User: The target is a pyridoxamine 5'-phosphate oxidase putative domain-containing protein from Actinomycetota.

Target sequence: MSVRIDPTQVAGAVARRPFAYVITVSSDDGPHVRAVVAQWLGESFVARVGRRTTNNVEETGTATIVWPPLSVGERRHEYDDHTVIADCSAKCRDNGDSHELTAKPKGAVWHRPAK

Starting minibinder: DELELLLALLEAIAYALKKIIKRYRNPWATSKNPFRFRIGDHEVEVRVEDGELRARIGDYEVVVPLE

The two are predicted to dock like this:
Amino acid sequence: MSVRIDPTQVAGAVARRPFAYVITVSSDDGPHVRAVVAQWLGESFVARVGRRTTNNVEETGTATIVWPPLSVGERRHEYDDHTVIADCSAKCRDNGDSHELTAKPKGAVWHRPAK
Amino acid sequence: DELELLLALLEAIAYALKKIIKRYRNPWATSKNPFRFRIGDHEVEVRVEDGELRARIGDYEVVVPLE
């Protein structure tokens, strides 16, 4: 079950969630999933990523970010037991040993398993 | 509890992967099916078989139909 989040409200929705997972894909290698710490910076999430995420983003211009629900003891509000899934336009900057993802939400949802 | 969070995250990642698979129309090349990643100390295996995406951690499995 999914409930839409306005893209401008995603940063607020995930403000209390310390970790996320970035999902990217290439036509040759398929999908890749990487744990990140995503920081909101103006209009985009910024995260340190690796070479495979960078290569996938250079091919597709997109990334999906998944935030887990808050732990039970931290839940206070209606959607705190939902995951957040954001579909983003994305770009990466490769600076030697440093790879930086910039991901701008284009669509997002509060998600919980149907059953 | 910690298991509940892990399974919820696994399901959400599987759901997100379903959308990506449908977008690209390319069932992953055989050499990339299954594929693996980690959530914390847990290894996740994802495979696409029989029109379903199956994501597994140990003895737990989430199944997401691709249709």

All structures and effects on binding are computed, and none has been tested by experiment.

Binder Leu9 rests on target Tyr21 and Pro68, while binder Asn26, in a loop, grazes target Ser27. Do threonine in place of Leu9 and histidine in place of Asn26 improve binding?

Advisor: Yes, predicted binding goes up, and this mutant becomes the parent. Thr9 keeps leucine's partners. His26 lies against target Val25 and hydrogen-bonds to the target backbone at Ser26 and Asp29, although binder Lys19 loses its salt bridge to target Asp87. Anchoring the loop plausibly helps, but the two mutations are not tested separately.

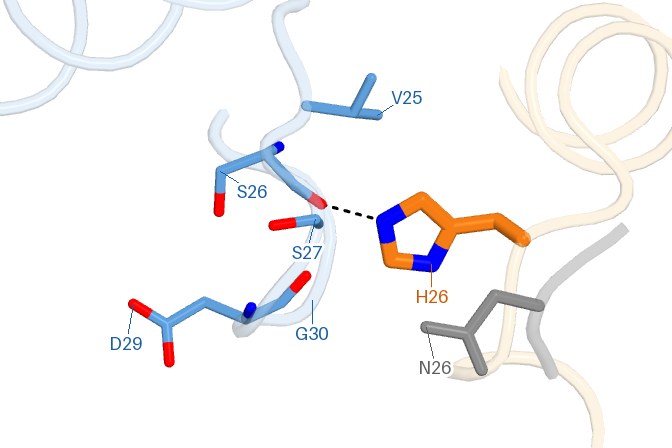
Histidine in place of binder Asn26, with the old side chain gray, the new one orange, and target residues including Val25, Ser26 and Asp29 blue. The close-ups each come from a single predicted structure, whose polar contacts are dashed; only those that persist from model to model count as bonds in the text.

User: Ala12, on the binder's helix, sits against target Thr83. Does leucine in its place weaken the binder's hold?

Advisor: Yes, the predicted hold is greatly reduced. Leu12 reaches target Pro68 and Pro113 as well as Thr83, but the binder shifts, and the start of its helix loses contact with target Pro69 and Arg75. Leucine probably needs more room than this spot offers.

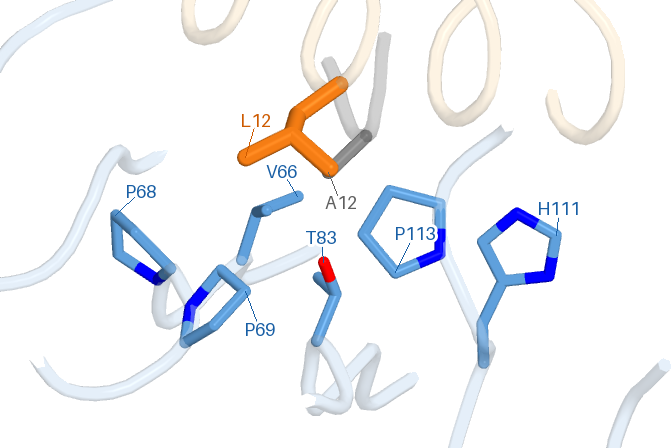
Leucine in place of binder Ala12, near target Pro68, Thr83 and Pro113.

User: Binder Ile13 touches target Tyr21 and Val33. Valine in its place: good idea or bad idea for binding?

Advisor: Bad idea; predicted binding drops. Val13 keeps both partners, but with one carbon fewer it may fill this hydrophobic patch less snugly. Binder Glu4 also loses its salt bridge to target Arg75.

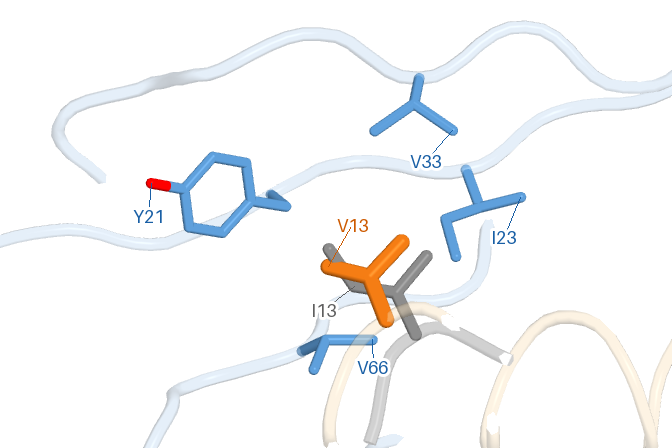
Valine in place of binder Ile13, near target Tyr21 and Val33.

User: Binder Ala8 touches target Pro69 and Pro113, and binder His26 bonds to the target backbone. Are glycine in place of Ala8 and phenylalanine in place of His26 likely to make the binder stickier?

Advisor: No, it is predicted to be less sticky. Gly8 hardly reaches the target. Phe26 lies along target Val25, Ser26 and Ser27, but its ring cannot make histidine's hydrogen bonds. Either loss could matter, as could glycine's tendency to loosen a helix.

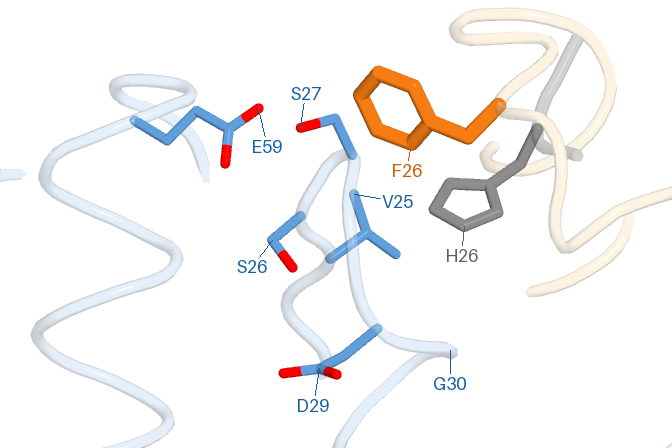
Phenylalanine in place of binder His26, near target Val25, Ser26, Ser27 and Asp29.

User: Binder Leu5 and Ala8 both meet target Pro69, and binder Ala12 meets target Thr83. Does binding improve with glutamate in place of Leu5, methionine in place of Ala8 and glutamine in place of Ala12?

Advisor: No, the mutant is predicted to bind far worse. Glu5 only brushes target Ser71 and Val72, and Met8 finds no lasting partner. Gln12 hydrogen-bonds to target Thr83, but binder Glu11 loses its bond to target His111. Lost proline contacts and crowding at position 12 are both plausible causes.

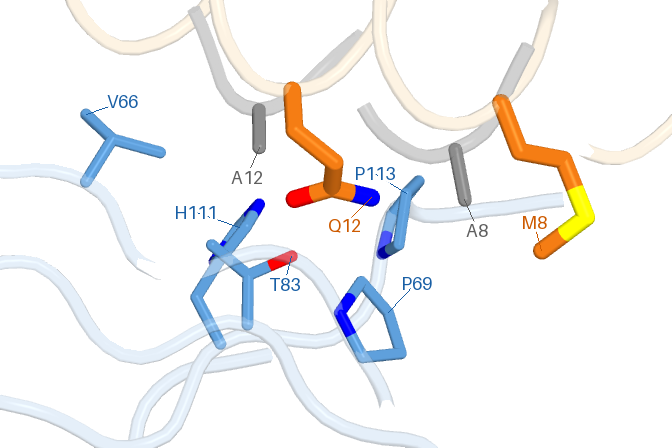
Glutamine in place of binder Ala12 and methionine in place of Ala8, near target Pro69, Thr83 and Pro113.

User: Besides Ala8 at the target's prolines, binder Tyr15 touches target Ile85 and His111, and binder Phe35, on a strand, covers target Pro31 and Val33. Do tyrosine in place of Ala8, histidine in place of Tyr15 and tyrosine in place of Phe35 reduce the hold?

Advisor: Yes, the modelled hold is much weaker. Tyr8 keeps both prolines, His15 hydrogen-bonds to target His111 but leaves Ile85, and Tyr35 leaves target Val33. Reduced hydrophobic contact may be responsible, though no single mutation can be blamed.

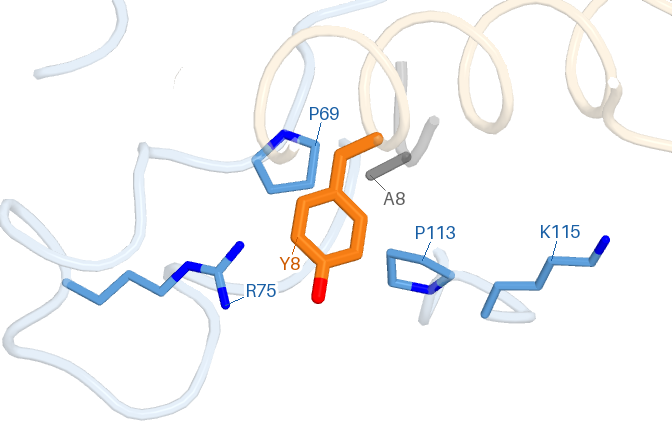
Tyrosine in place of binder Ala8, near target Pro69 and Pro113.

User: Binder Thr9 touches target Tyr21 and Pro68. Binder Glu11 hydrogen-bonds to target His111 and lies against Pro113 and Ala114. Valine in place of Thr9 with histidine in place of Glu11: good idea or bad?

Advisor: Neither, really. Predicted binding holds steady, and the parent stays. Val9, shaped much like threonine, keeps the same partners, while His11 retains the hydrogen bond and the proline contact. Both seem adequate stand-ins.

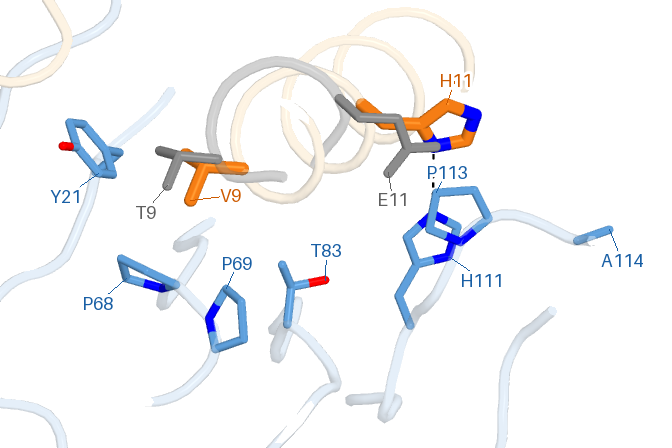
Valine in place of binder Thr9 and histidine in place of Glu11, near target Tyr21, Pro68, His111 and Pro113.

User: Binder Leu17 touches target Ile23 and Pro31, and Trp28 in the binder's loop rests on target Gly30 and Pro31. Would tryptophan in place of Leu17 and methionine in place of Trp28 make it stickier?

Advisor: No, it is expected to be far less sticky. Trp17 trades target Ile23 for Val33, and Met28 scarcely meets target Pro31. Extra bulk on the helix, loss of the loop's ring, or both could explain it.

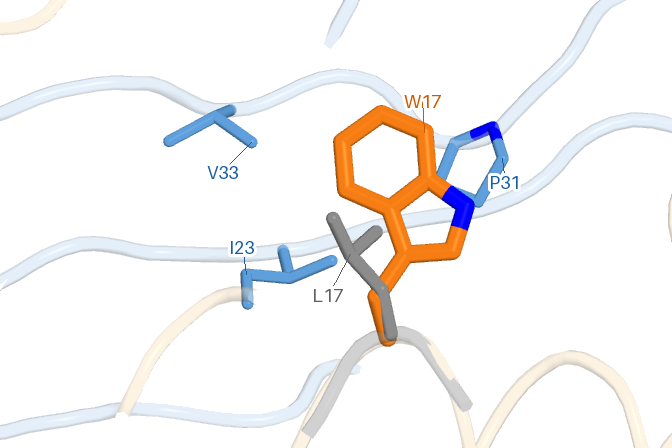
Tryptophan in place of binder Leu17, near target Ile23, Pro31 and Val33.

User: Binder Asp1 grazes target Val72, Ala12 meets target Thr83, and Phe35 covers target Pro31 and Val33. Is binding better with glutamine in place of both Asp1 and Ala12, and methionine in place of Phe35?

Advisor: No, computed binding is far worse. Gln1 has no stable contact, while Met35 keeps the old partners and adds target His32. Gln12 again bonds to target Thr83, but the helix loses target Pro69 and Arg75, as it does with Leu12. That resemblance points to crowding at position 12.

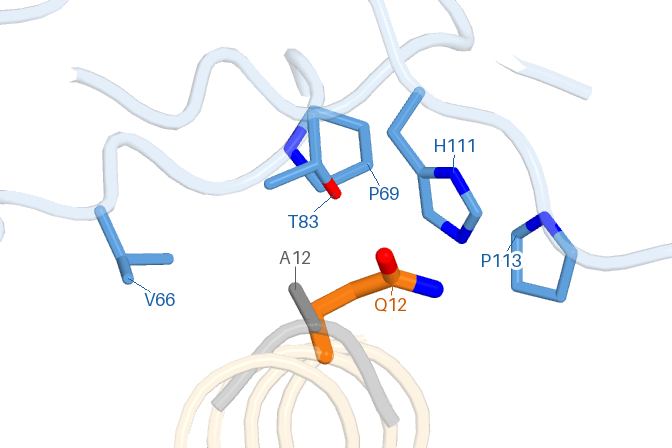
Glutamine in place of binder Ala12, near target Pro69, Thr83 and Pro113.

User: Does phenylalanine in place of binder Trp28, which rests on target Gly30 and Pro31, loosen the hold?

Advisor: No, the predicted hold becomes firmer, and this is the new parent, carrying Thr9, His26 and Phe28. The smaller ring keeps only target Pro31. Aromatic rings often sit well against proline, but the contacts do not explain the gain.

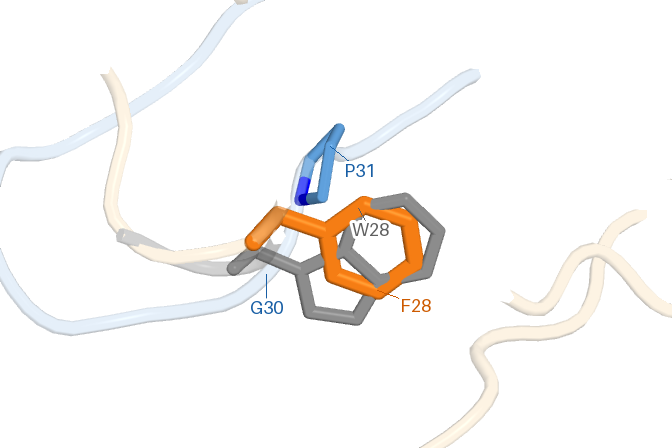
Phenylalanine in place of binder Trp28, near target Gly30 and Pro31.

User: In this parent, Asp1 grazes target Val72, Glu11 engages target His111 and Pro113, and Ala12 touches target Thr83 and Ile85. Serine in place of Asp1, tyrosine in place of Glu11 and glycine in place of Ala12: good idea or bad?

Advisor: Neither; predicted affinity is about the same, so the parent stays. Ser1 and Gly12 make only glancing contacts, and Tyr11 keeps target Pro113 but loses His111. Gains elsewhere, including binder Ala16 against target Ile85, may compensate.

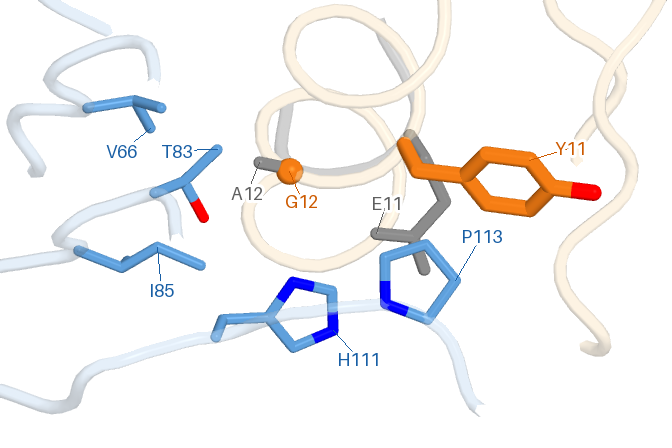
Tyrosine in place of binder Glu11 and glycine in place of Ala12, near target Thr83, Ile85, His111 and Pro113.

User: Binder Glu11 hydrogen-bonds to target His111. Is histidine in its place, on its own, likely to make the binder stickier?

Advisor: No, predicted stickiness is essentially unchanged, and Glu11 stays. His11 preserves that bond and the contact with target Pro113, suggesting that a negative charge is unnecessary here.

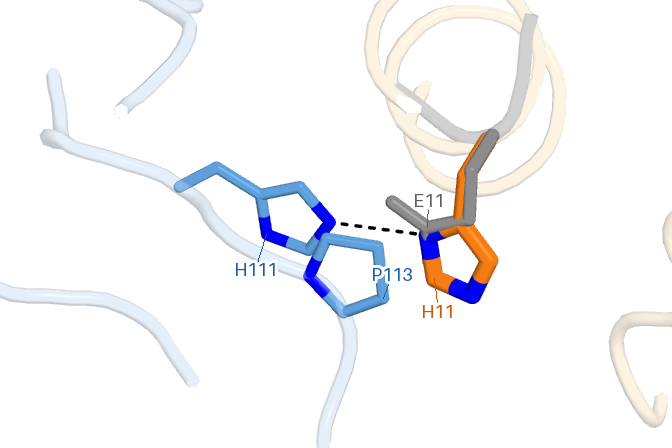
Histidine in place of binder Glu11, near target His111 and Pro113.

User: Binder Glu4 forms a salt bridge with target Arg75, Leu17 touches target Ile23 and Pro31, and Phe37 touches target Val33. Do histidine in place of Glu4, glutamate in place of Leu17 and leucine in place of Phe37 improve binding?

Advisor: No, predicted binding is far worse. The binder cannot be placed reliably, so its new contacts are unknown. Putting a charge against a hydrophobic patch could be costly, as could removing the salt bridge or the aromatic ring.

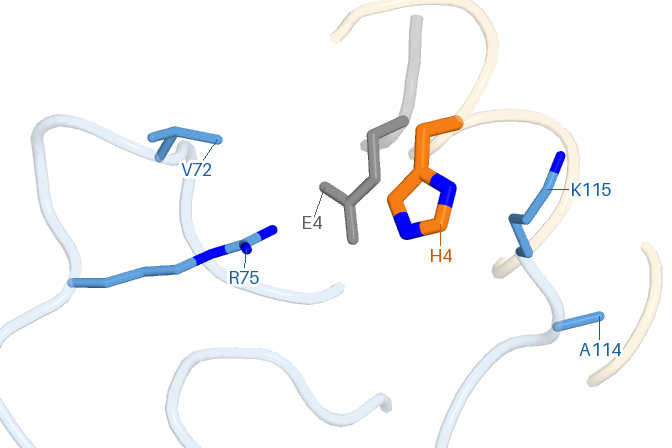
Histidine in place of binder Glu4, with target Val72 and Arg75.

User: Binder Lys19 has no consistent partner, Ile20 lies on target Ile23 and Val25, and Phe28 meets target Pro31. Do asparagine in place of Lys19, glycine in place of Ile20 and leucine in place of Phe28 reduce the hold?

Advisor: Yes, the computed hold falls sharply. Asn19 also lacks a partner and Leu28 keeps target Pro31, but Gly20 only skims target Val25. Binder Glu11 and Tyr15 lose target His111 too. I suspect the missing isoleucine most, since glycine leaves a gap and can destabilize the helix, but it is not tested alone.

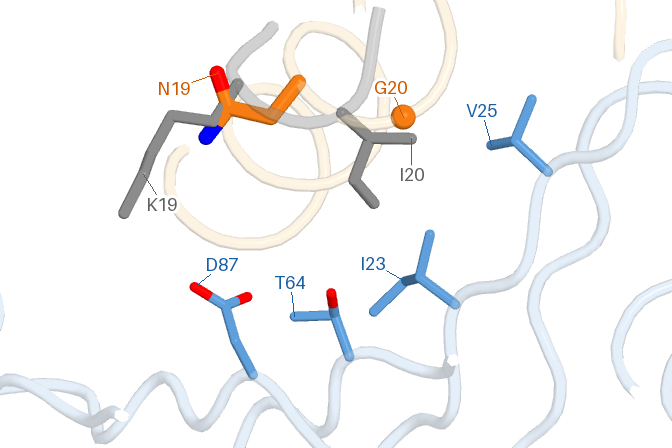
Glycine in place of binder Ile20 and asparagine in place of Lys19, near target Ile23, Val25 and Asp87.

User: Asparagine in place of binder Phe35, the ring over target Pro31 and Val33: good idea or bad?

Advisor: Bad idea; predicted binding drops steeply. Asn35 hydrogen-bonds to the backbone of target Pro31 but gives up the ring's nonpolar contacts. The bond is apparently a poor exchange for covering this hydrophobic surface.

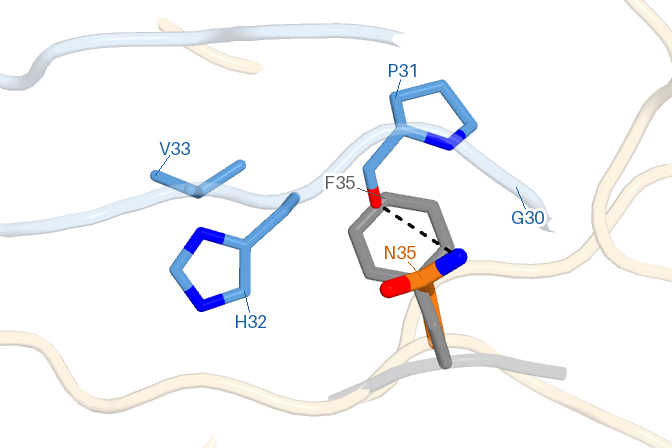
Asparagine in place of binder Phe35, near target Pro31 and Val33.

User: Binder Tyr15 touches target Ile85 and His111, and binder Phe35 touches target Pro31 and Val33. Are threonine in place of Tyr15 and isoleucine in place of Phe35 likely to add stickiness?

Advisor: No, the mutant is predicted to be less sticky. Thr15 keeps only target His111, and Ile35 only target Pro31. Threonine may be too short to span the surface that tyrosine covers, though either mutation could contribute.

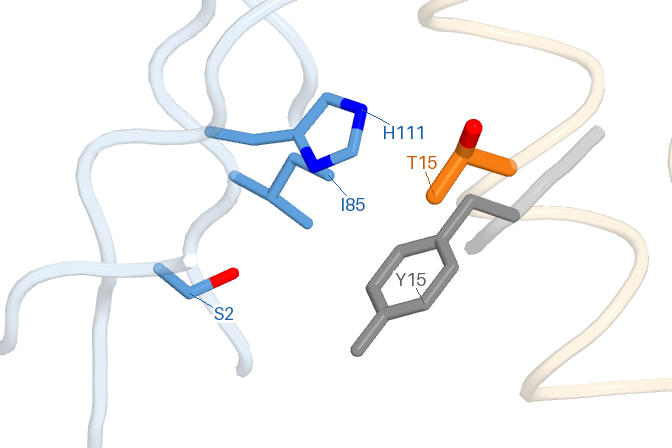
Threonine in place of binder Tyr15, near target Ile85 and His111.

User: Does the same isoleucine in place of Phe35 improve binding when paired with valine in place of binder Ala8, which touches target Pro69?

Advisor: No, predicted binding stays about the same, and the parent is kept. Val8 holds target Pro69. Ile35 again loses target Val33, which binder Leu17 picks up. Isoleucine thus seems tolerable, implicating Thr15 in the previous mutant, unless Val8 is offsetting a cost.

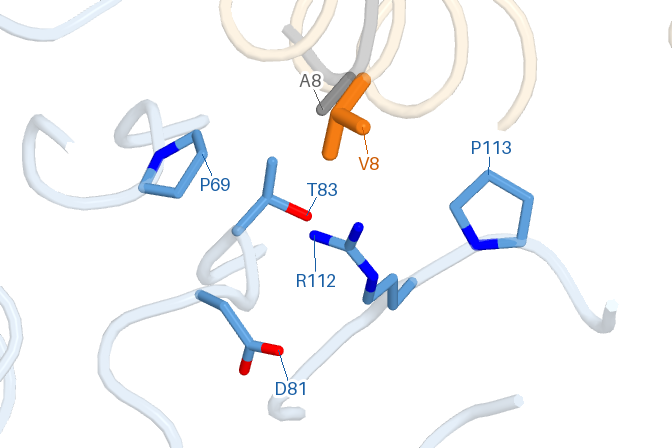
Valine in place of binder Ala8, near target Pro69 and Pro113.

User: Does tryptophan in place of binder Phe35, over target Pro31 and Val33, weaken the hold?

Advisor: Yes, the predicted hold is much reduced. Trp35 spreads across target Gly30 through Val33 and bonds to the backbone of Pro31. However, binder Leu5, Ile13 and Ile20 lose target Pro69, Val66 and Val25, respectively. Asn35 shows the same bond and the same losses, so both may disturb how the helix sits, and bulk alone is an unlikely explanation.

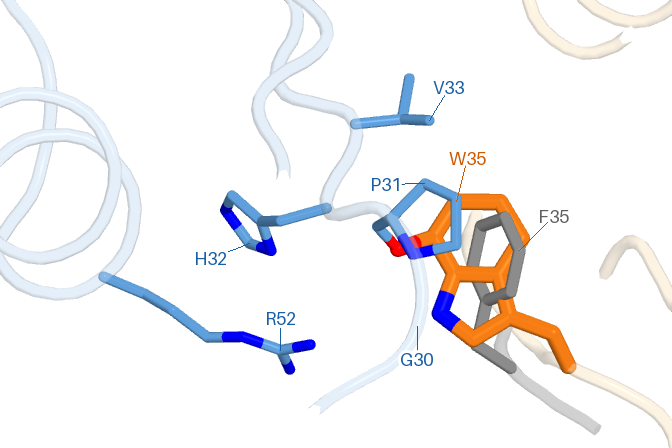
Tryptophan in place of binder Phe35, near target Gly30, Pro31, His32 and Val33.

User: Binder Tyr24 touches target Val25 and hydrogen-bonds to Thr62. Binder Ala12 meets target Thr83 and Ile85, and binder Phe35 meets target Pro31 and Val33. Glycine in place of Ala12, phenylalanine in place of Tyr24 and methionine in place of Phe35: good idea or bad?

Advisor: Good idea; predicted affinity rises, and this becomes the parent. Phe24 gives up the hydrogen bond but touches target Thr60 as well as Val25. Gly12 makes only faint contacts, and Met35 keeps target Pro31. Binder Leu5 gains target Ser71, and binder Glu11 bonds to the backbone of target Ala114. The helix may settle more comfortably, but no one mutation can take the credit.

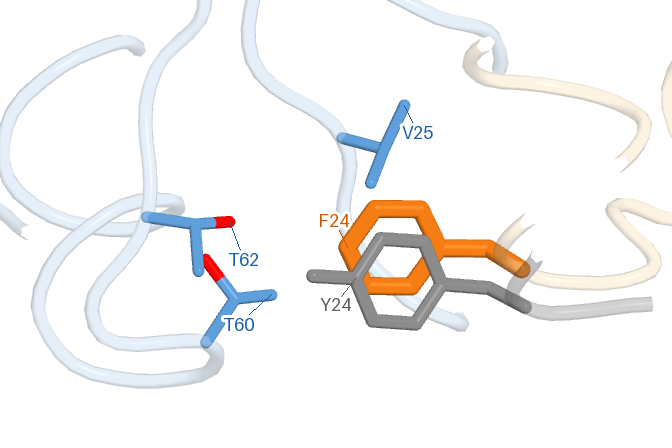
Phenylalanine in place of binder Tyr24, near target Val25, Thr60 and Thr62.

User: Which design comes out best overall?

Advisor: That latest parent, which carries Thr9, Gly12, Phe24, His26, Phe28 and Met35. It is predicted to bind far better than the starting design, and its interface is modelled with confidence.

Its sequence: DELELLLATLEGIAYALKKIIKRFRHPFATSKNPMRFRIGDHEVEVRVEDGELRARIGDYEVVVPLE

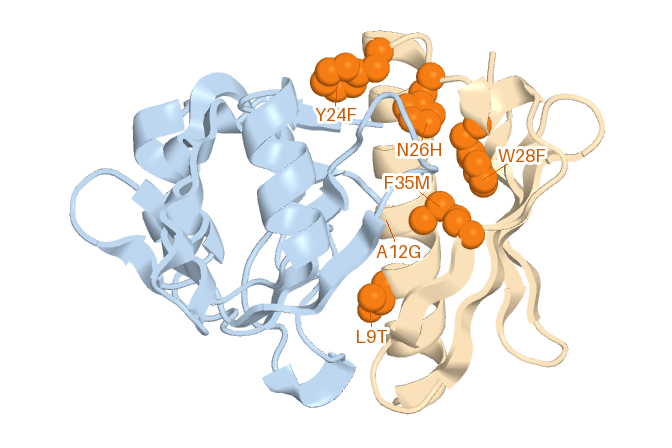
The whole final complex, with the target pale blue, the binder pale orange and side chains that differ from the start as orange spheres.

User: What does this target want from a binder?

Advisor: The predictions favor a close-fitting helix with a largely hydrophobic face. Binder Ile13, Leu17, Ile20 and Phe24 cover the patch formed by target Tyr21, Ile23, Val25, Pro31 and Val33, while binder Tyr15 spans target Ile85 and His111. Near the helix's start, Leu5 and compact residues at 8 and 9 meet the target's prolines, and Glu4 pairs with target Arg75. Binder position 12 does best with alanine or glycine, whereas 11 is more permissive.

Beyond the helix, they favor histidine at binder position 26 to bond with the target backbone, and phenylalanine at 28 against target Pro31. On the binder's strand, position 35 suits a nonpolar side chain such as phenylalanine, methionine or isoleucine, with Phe37 and Ile39 covering target Val33 and Tyr21.

The predictions argue against leucine or glutamine at binder position 12, valine at 13, and asparagine or tryptophan at 35. Less certainly, because the mutations come in groups, they disfavor shrinking 15 or 20 and adding charge or bulk at 17. They also disfavor gaining contacts at one side chain when the helix loses its seating elsewhere.